Researcher: The target is a bacterial protein of the histidine phosphatase family. What is the site like, and what is the binder?

Modeller: The site is built mostly from helices and loops, and mixes charged and hydrophobic side chains. The binder is a nanobody. All structures and outcomes here are computed predictions, with no experiment behind them.

Researcher: The target sequence is: MSRTLYLLRHGQTRYNAELRLQGRCNSELTAKGEAQALAMGASLAKLLAEPADWTLYASPLGRARQTAERVCQQLGLDQARIVWDERLVELGMGEWESRRVPELLAAHPELDLEQPDWYLQAPEGESFQSIQGRALSWLQDERIAERAIVVSHGLFGAMLRGAYADLDYTTTWLQELPQDAFFKLSGGRIERIPC

The starting nanobody is: DVQLVESGGGLVQPGGSLRLSCAASGFTFSDYEMGWFRQAPGKEREFIGAILWSEGDPYYAISERGRFTISRDNSKNTLYLQMNSLRPEDTAVYYCAADEPSSYSGMVGGFAKYWGQGTLVTVSS

Co-folded model of the target and the binder:
């Protein structure tokens, strides 16, 4: 109830820059992605009076690890204290992982990008029930610190924000997925913080 | 500062064609995705299509396939929207947008860092 969360998406990766879907596969941060991670950390450093009172949770996927490490650097936190949590990984996208979006559209002329949840059509991908369940499990876990920083992904971050603010299905999927801003979740509200 | 300036709008008869331009400045284009949107009176802004500048291969909303073509001119830092077989329901303000590629949904979600002021296209006899 008094819990405060800062929710960050990892910085830009090579696959982001190429318009490739990632899911559970990984690519490294670009130079821009590195700068974004440092900027998010610097912004947090201005907001947090006592960074040592905060616990950083992160997805174990490499791009989130790279981002979390830069955030720790800016906060003066020991990165060995990062709490890795498998529940924080991105939506699994199965056979669409590493594929470029324009190539998928050419191969699947019926694919409608205006459907908010189009990602769920990936063969062998993760279900909505699975990603929503992971988000709820994390939010409801009493072991999560009252002051938490979370480094995760675009779609998982949208699911977490949707569950936190009790957004309906369509609104949850239509949320932005920024890499040059992050979110403060407190008091039942979500505040966008630009970097 | 990043600037996007659309031009080429105007009055055109049904069945006609029109080419819109978006002159862009203030950023390194090879690092960006650019797109076209439109907004008819009283309606929400809708995605038309986008292009990753470095690759040059556009992609489109399903409803826009076949009549509209997105292209770019590297020498002029200009994005184009070629519109053919225009209909009265294509009447709208057309917007150019740009963002660093950061999301699988990209421009499709309607979120972009930079937007032009728009150019009005009216399709009427």
């Amino acid at each position: 109830m008094s819990r405060t969360l800062y929710l960050l998406r990892h910085g830009q990766t090579r696959y982001n820059a190429e318009l490739r879907l990632q899911g559970r596969c990984n690519s490294e941060l670009t130079a821009k992605g590195e700068a974004q991670a440092l900027a998010m950390g610097a912004s947090l450093a201005k907001l947090l009076a006592e960074p040592a009172d905060w616990t950083l949770y992160a997805s174990p996927l490499g791009r989130a690890r790279q981002t979390a490490e830069r955030v720790c650097q800016q906060l003066g936190l020991d990165q060995a204290r990062i709490v890795w949590d498998e529940r924080l990984v991105e939506l699994g996208m199965g056979e669409w992982e590493s594929r470029r979006v324009p190539e998928l559209l050419a191969a699947h002329p019926e694919l409608d990008l205006e459907q908010p949840d189009w990602y769920l059509q990936a063969p062998e991908g993760e279900s909505f029930q699975s990603i929503q369940g992971r988000a709820l499990s994390w939010l409801q876990d009493e072991r999560i610190a009252e002051r938490a920083i979370v480094v995760s992904h675009g779609l998982f971050g949208a699911m977490l924000r949707g569950a936190y603010a009790d957004l309906d299905y369509t609104t949850t999927w239509l949320q932005e997925l920024p890499q040059d801003a992050f979110f403060k979740l407190s008091g039942g509200r979500i505040e966008r913080i630009p970097c | 500062d990043v600037q996007l300036v659309e031009s080429g709008g105007g009055l055109v008869q049904p069945g006609g064609s029109l080419r819109l331009s978006c002159a862009a400045s203030g950023f390194t284009f090879s690092d960006y995705e650019m797109g076209w949107f439109r907004q008819a009176p009283g309606k929400e802004r809708e995605f038309i299509g986008a292009i990753l500048w470095s690759e040059g291969d556009p992609y489109y909303a399903i409803s826009e396939r076949g009549r509209f073509t997105i292209s770019r001119d590297n020498s002029k830092n200009t994005l184009y929207l070629q519109m053919n077989s225009l209909r009265p329901e294509d009447t709208a303000v057309y917007y150019c947008a740009a963002d660093e590629p950061s999301s699988y949904s990209g421009m499709v979600g309607g979120f972009a860092k930079y937007w032009g002021q728009g150019t009005l296209v009216t399709v009427s006899s």

Numbering is sequential along each chain, with no antibody scheme. In the binder's CDR3, Ser102 touches target Gln179 and hydrogen-bonds through its backbone to target Arg9. What does S102N do?

Modeller: The prediction is about level, so serine stays. Asparagine meets target Asn16 and hydrogen-bonds to Gln179, and binder Ser103 gains contacts, but binder Pro101 loses its bond to target Gln12. The gains and losses may cancel.

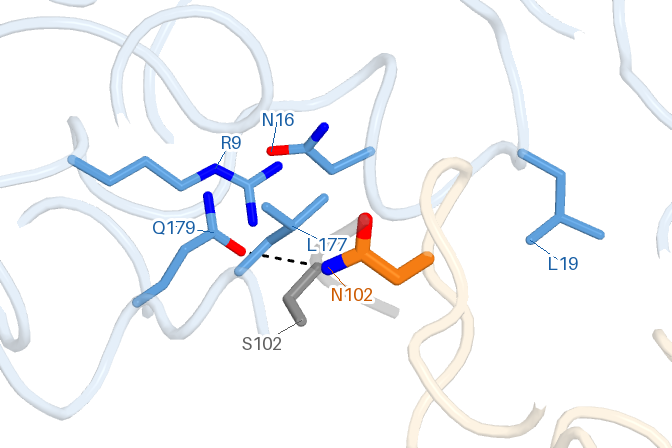
S102N beside target Arg9, Asn16 and Gln179, with the old side chain gray, the new one orange and target residues blue. Dashes in these pictures mark polar contacts in a single prediction; the discussion ignores those that don't recur across predictions.

Researcher: Binder Tyr104 lies against target Leu21, Met93, Tyr119 and Leu155, and hydrogen-bonds to Glu90. What about Y104W?

Modeller: That design is a poorer predicted binder. Tryptophan keeps target Tyr119 but trades the other partners for Leu19 and Val101. The larger ring, which has no hydroxyl, probably cannot settle where tyrosine does.

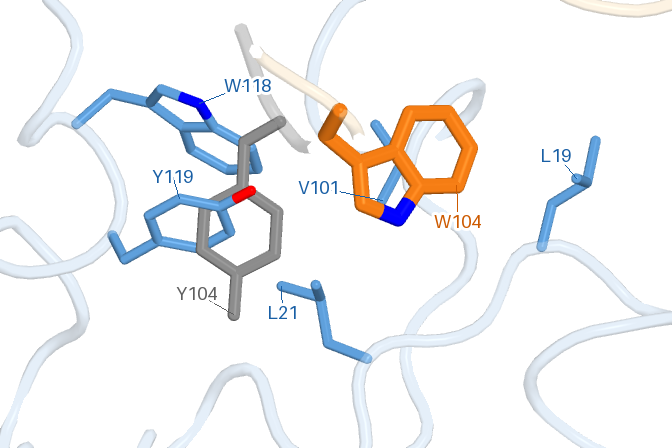
Y104W near target Leu19, Leu21, Val101 and Tyr119, with the old binder laid onto the new pose.

Researcher: In CDR2, binder Glu55 rests against target Arg100. How does E55T fare?

Modeller: It comes out ahead in the prediction and becomes the working design. Threonine only grazes Arg100, while binder Ser103 gains contact with target Leu19 and binder Ser102 loses target Gln179. These contacts don't clearly explain the improvement.

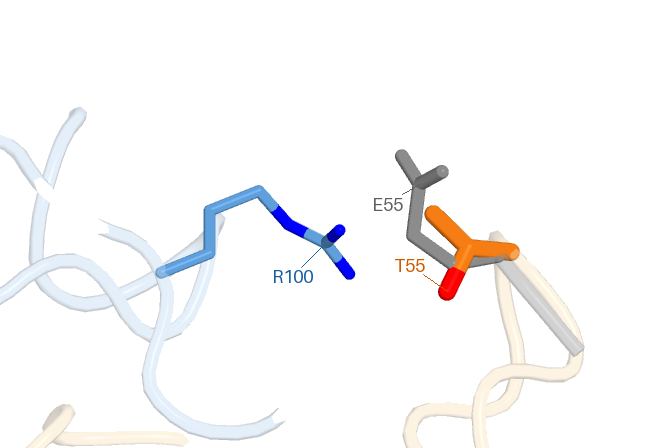
E55T beside target Arg100.

Researcher: In that design, binder Asp57 forms a salt bridge with target Arg100. What happens with D57G?

Modeller: The design falls far behind in the prediction. Glycine makes no lasting target contact, and binder Leu52 loses touch with target Glu18. Removing the side chain altogether may leave CDR2 too flexible and unsupported.

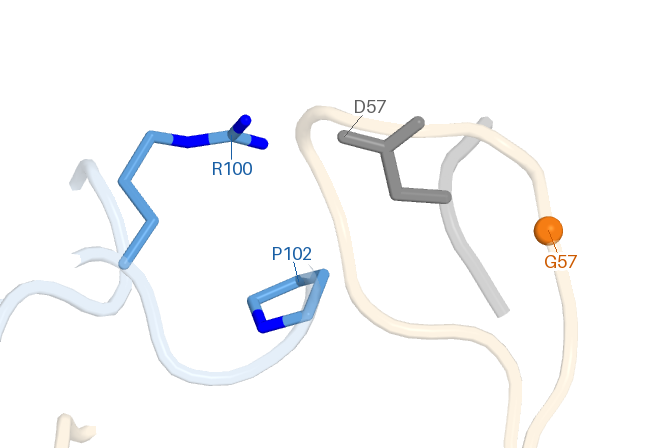
D57G near target Arg100 and Pro102.

Researcher: The backbone of binder Ser102 now hydrogen-bonds to target Arg9 and Asn16. And S102Y?

Modeller: It is a much poorer predicted binder. Tyrosine keeps the Arg9 bond and touches target Gln179, but the Asn16 bond goes, as does the one from binder Pro101 to target Gln12. A bulky ring may displace this stretch of the loop.

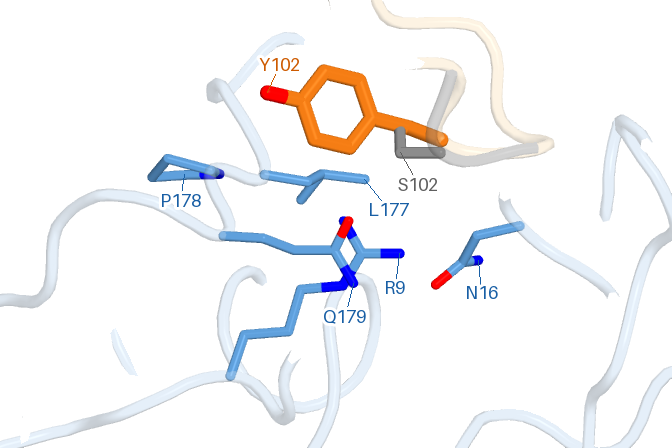
S102Y among target Arg9, Asn16 and Gln179.

Researcher: Back to binder Asp57 and its salt bridge with target Arg100. What does D57I give?

Modeller: There is little change in the prediction, and aspartate stays. Isoleucine gives up the bridge and leans on target Pro102. So the charge seems dispensable, and glycine's trouble more likely comes from having no side chain to make contact or restrain the loop.

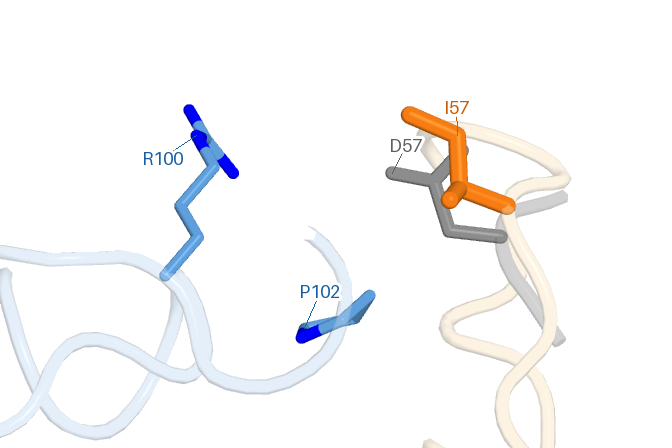
D57I near target Arg100 and Pro102.

Researcher: Binder Ser103 touches target Leu19 and Arg20, and hydrogen-bonds to Asn16 and the Arg20 backbone. What about S103K?

Modeller: It comes out far behind in the prediction. The binder has no reliable placement, so its new contacts can't be described. A long, positive side chain plausibly fits badly in a confined spot near target Arg9.

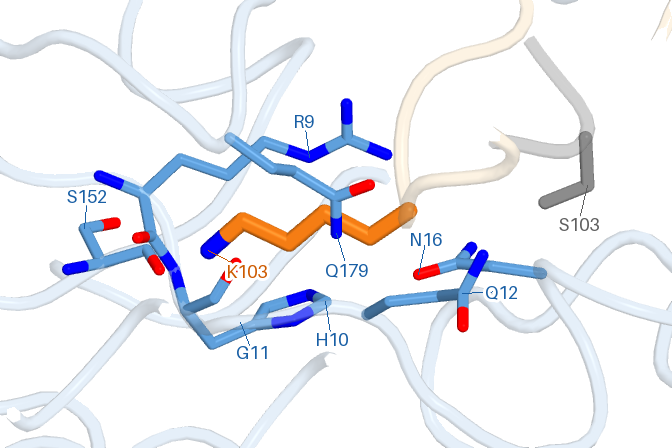
S103K laid onto the earlier design's pose, near target Arg9, Gln12 and Asn16.

Researcher: Binder Tyr104 still sits among target Leu21, Met93, Tyr119 and Leu155. How does Y104R compare?

Modeller: Predicted binding is much poorer. Arginine loses those partners and contacts only target Leu177. This largely hydrophobic pocket probably disfavors a charge and, judging by tryptophan, prefers a ring of tyrosine's size.

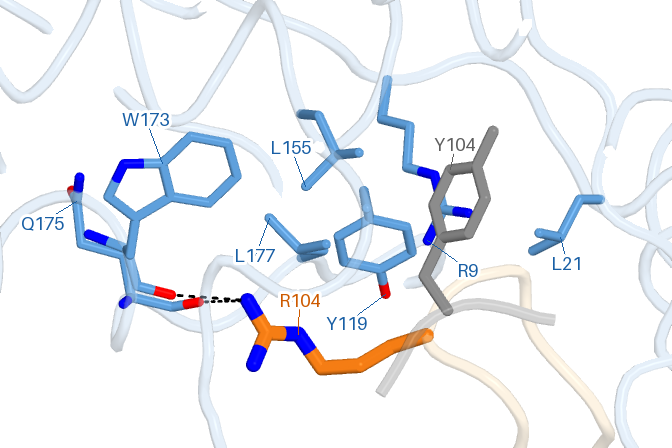
Y104R among target Leu21, Tyr119, Leu155 and Leu177.

Researcher: What about S102P, where the binder's serine has those backbone bonds to target Arg9 and Asn16?

Modeller: The prediction puts it far behind the working design. Proline touches target Leu19 but makes neither bond, and binder Pro101 loses target Gln12 and Ala17. Proline restricts the backbone and lacks an amide hydrogen, so it probably reshapes the loop.

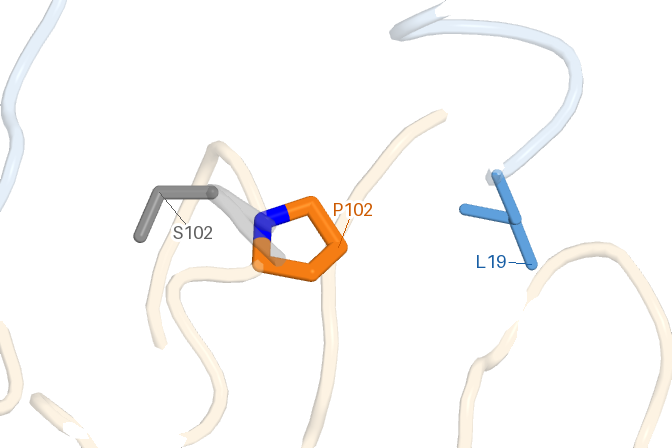
S102P beside target Leu19, with the old binder laid onto the new pose.

Researcher: Binder Glu100, in CDR3, lies against target Lys32 and forms a salt bridge with it. What does E100D do?

Modeller: It gives a better predicted binder, so the working design becomes E55T+E100D. Aspartate keeps the bridge, and binder Ser103 gains a hydrogen bond to the backbone of target Tyr15. The shorter side chain may seat the loop better, despite lying near the like charge of target Asp180.

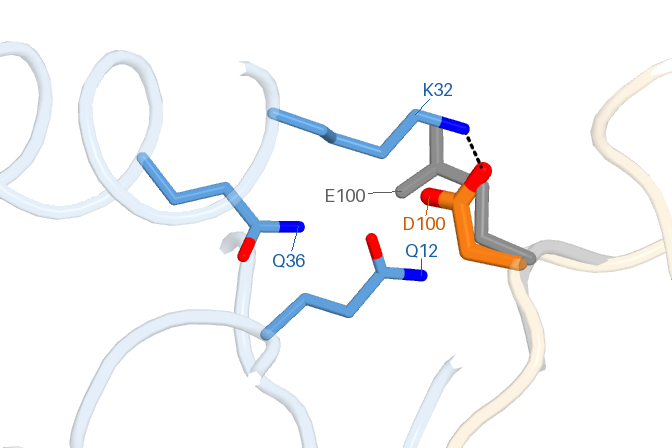
E100D near target Gln12, Lys32 and Gln36.

Researcher: Binder Ser103 now hydrogen-bonds to the backbones of target Tyr15, Asn16 and Arg20, and to the Asn16 side chain. And S103D?

Modeller: The two designs are roughly tied in the prediction, and serine is kept. Aspartate exchanges those bonds for a salt bridge with target Arg9 and contact with Leu177, while binder Tyr104 shifts partners. The bridge may repay the lost bonds, which would also fit lysine doing badly here.

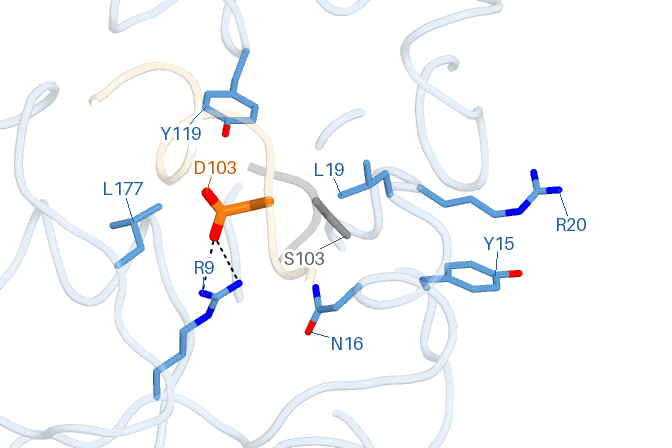
S103D among target Arg9, Tyr15, Asn16, Arg20 and Leu177.

Researcher: Binder Lys113, late in CDR3, has a salt bridge with target Asp180. How does K113L fare?

Modeller: This replacement comes out behind in the prediction. Leucine hardly reaches Asp180. Binder Asp100 is no longer close to that acid either, but any relief from repulsion apparently fails to make up for the lost bridge.

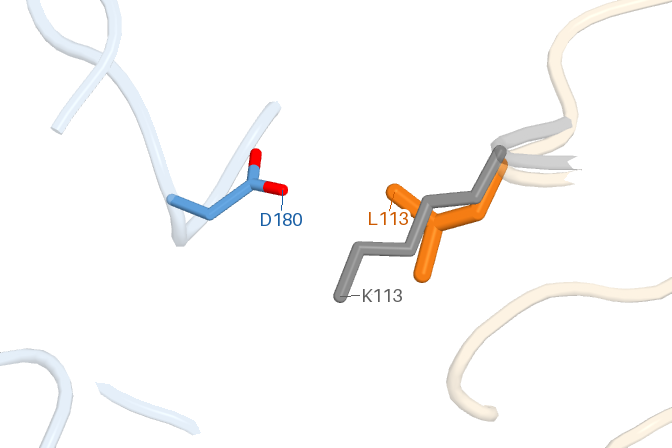
K113L beside target Asp180.

Researcher: Binder Gly109, also in CDR3, has no consistent contact with the target. What happens with G109R?

Modeller: The result is a better predicted binder, and the working design is now E55T+E100D+G109R. Arginine hydrogen-bonds to the backbones of target Leu113, Gln115, Pro116 and Trp173, and lies along Leu174. Binder Ser105 also gains a bond to the target Leu113 backbone. The side chain probably fills space that glycine leaves empty.

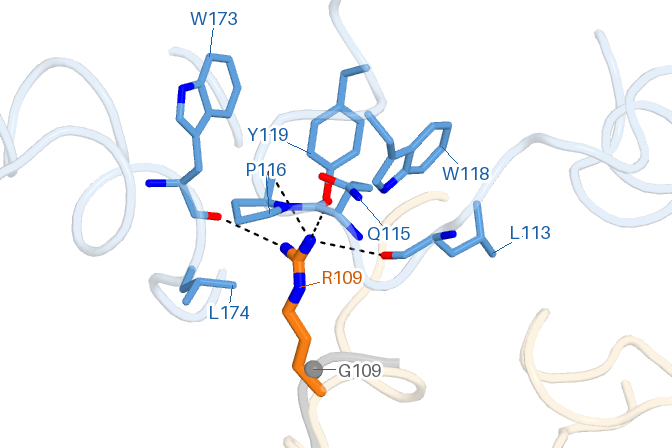
G109R among target Leu113, Gln115, Pro116, Trp173 and Leu174.

Researcher: Given those backbone bonds and the contact with target Leu174, what does R109L do?

Modeller: It makes little difference to the prediction, so arginine stays. Leucine keeps the Leu174 contact without any of arginine's hydrogen bonds. That suggests filling the space beside Leu174 matters more than the charge or the bonds.

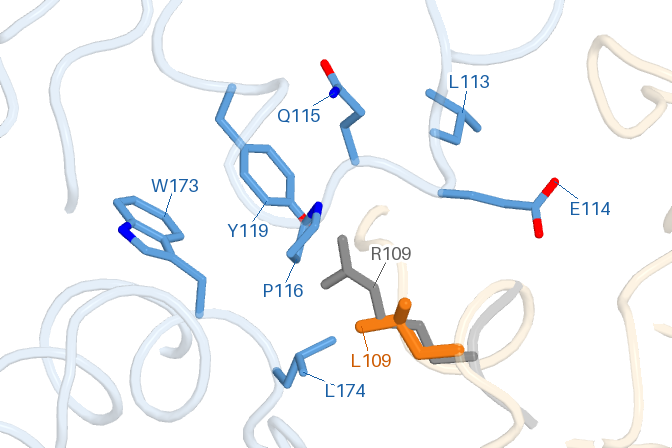
R109L near target Leu113, Trp173 and Leu174.

Researcher: Binder Ser105 hydrogen-bonds to target Trp118 and the Leu113 backbone, and through its own backbone to target Tyr119. What about S105R?

Modeller: That is a poorer predicted binder. Arginine only brushes those residues, and binder Arg109 loses its bond to target Trp173. Serine's short hydroxyl side chain probably suits a spacing that arginine overshoots.

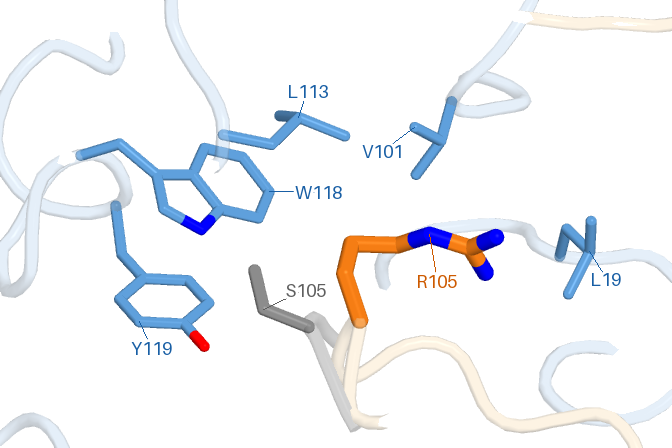
S105R near target Leu113, Trp118 and Tyr119.

Researcher: Binder Pro101 rests on target Ala17 and Leu19, with a backbone hydrogen bond to Gln12. How does P101H compare?

Modeller: It trails by a wide margin in the prediction. Histidine touches Ala17 and bonds to its backbone, but loses Gln12 and Leu19. Binder Ser103 also loses bonds to target Tyr15 and Asn16. Proline's rigidity may be holding its neighbors in position.

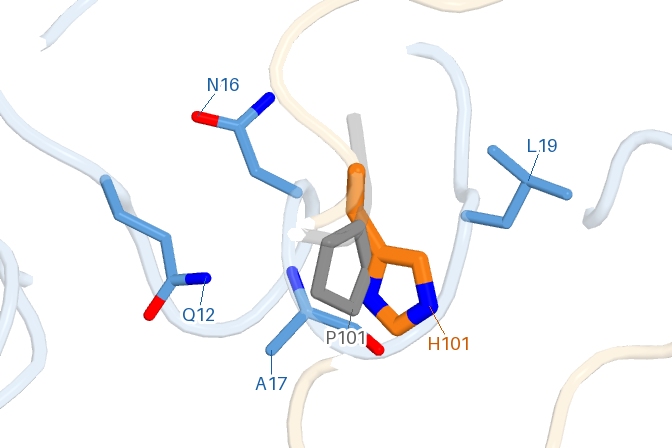
P101H among target Gln12, Asn16, Ala17 and Leu19.

Researcher: In the working design, binder Ser102 now only skims target Arg9, Asn16 and Leu19. What does S102P do in this setting?

Modeller: Again it is a far poorer predicted binder. The new proline contacts target Ala17 and Leu19, while binder Pro101 loses Ala17 and its bond to target Gln12. Even a residue with faint contacts can matter, probably through the backbone shape it permits.

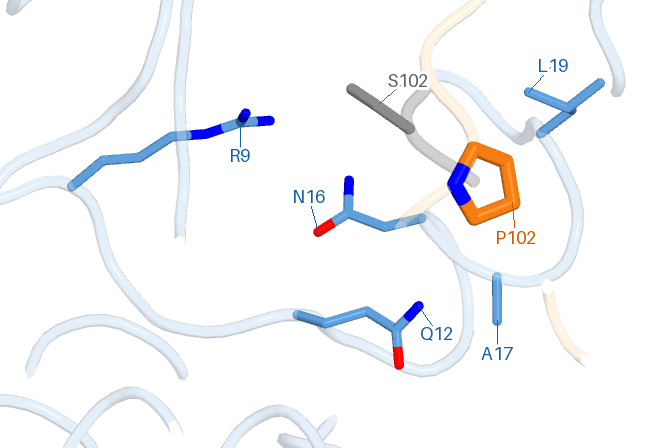
S102P near target Gln12, Ala17 and Leu19.

Researcher: Which design is best overall?

Modeller: E55T+E100D+G109R. It is a far better predicted binder than the starting nanobody, and its interface is modelled with confidence. Its sequence is: DVQLVESGGGLVQPGGSLRLSCAASGFTFSDYEMGWFRQAPGKEREFIGAILWSTGDPYYAISERGRFTISRDNSKNTLYLQMNSLRPEDTAVYYCAADDPSSYSGMVRGFAKYWGQGTLVTVSS

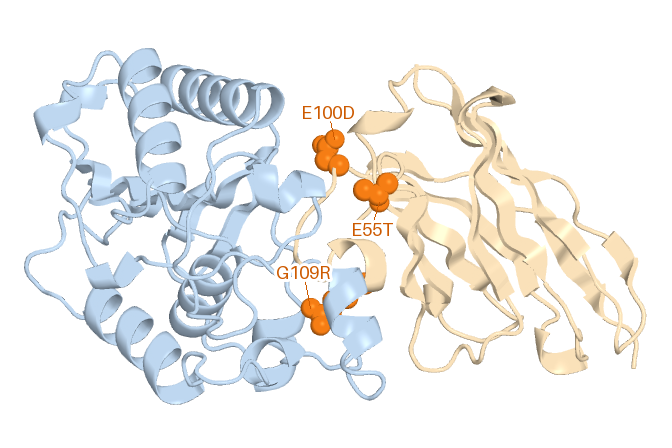
The whole final complex, with the target pale blue, the binder pale orange and the side chains of E55T+E100D+G109R as orange spheres.

Researcher: So what does this target want from a binder?

Modeller: The predictions favor an interface carried mainly by CDR3, with opposite charges paired at its ends: a short acid at binder position 100 for target Lys32, and lysine at 113 for target Asp180. Between them, they favor proline at 101, a small polar residue such as serine or asparagine at 102, and serine or aspartate at 103. Tyrosine at 104 suits the pocket lined by target Leu21, Tyr119 and Leu155, and serine at 105 hydrogen-bonds beside it. At 109, either arginine or leucine reaches target Leu174.

In the binder's CDR2, they favor threonine over glutamate at 55, and accept aspartate or isoleucine at 57. They disfavor glycine at 57, histidine at 101, proline or tyrosine at 102, tryptophan at 104, leucine at 113, and long, positive side chains at 103 through 105.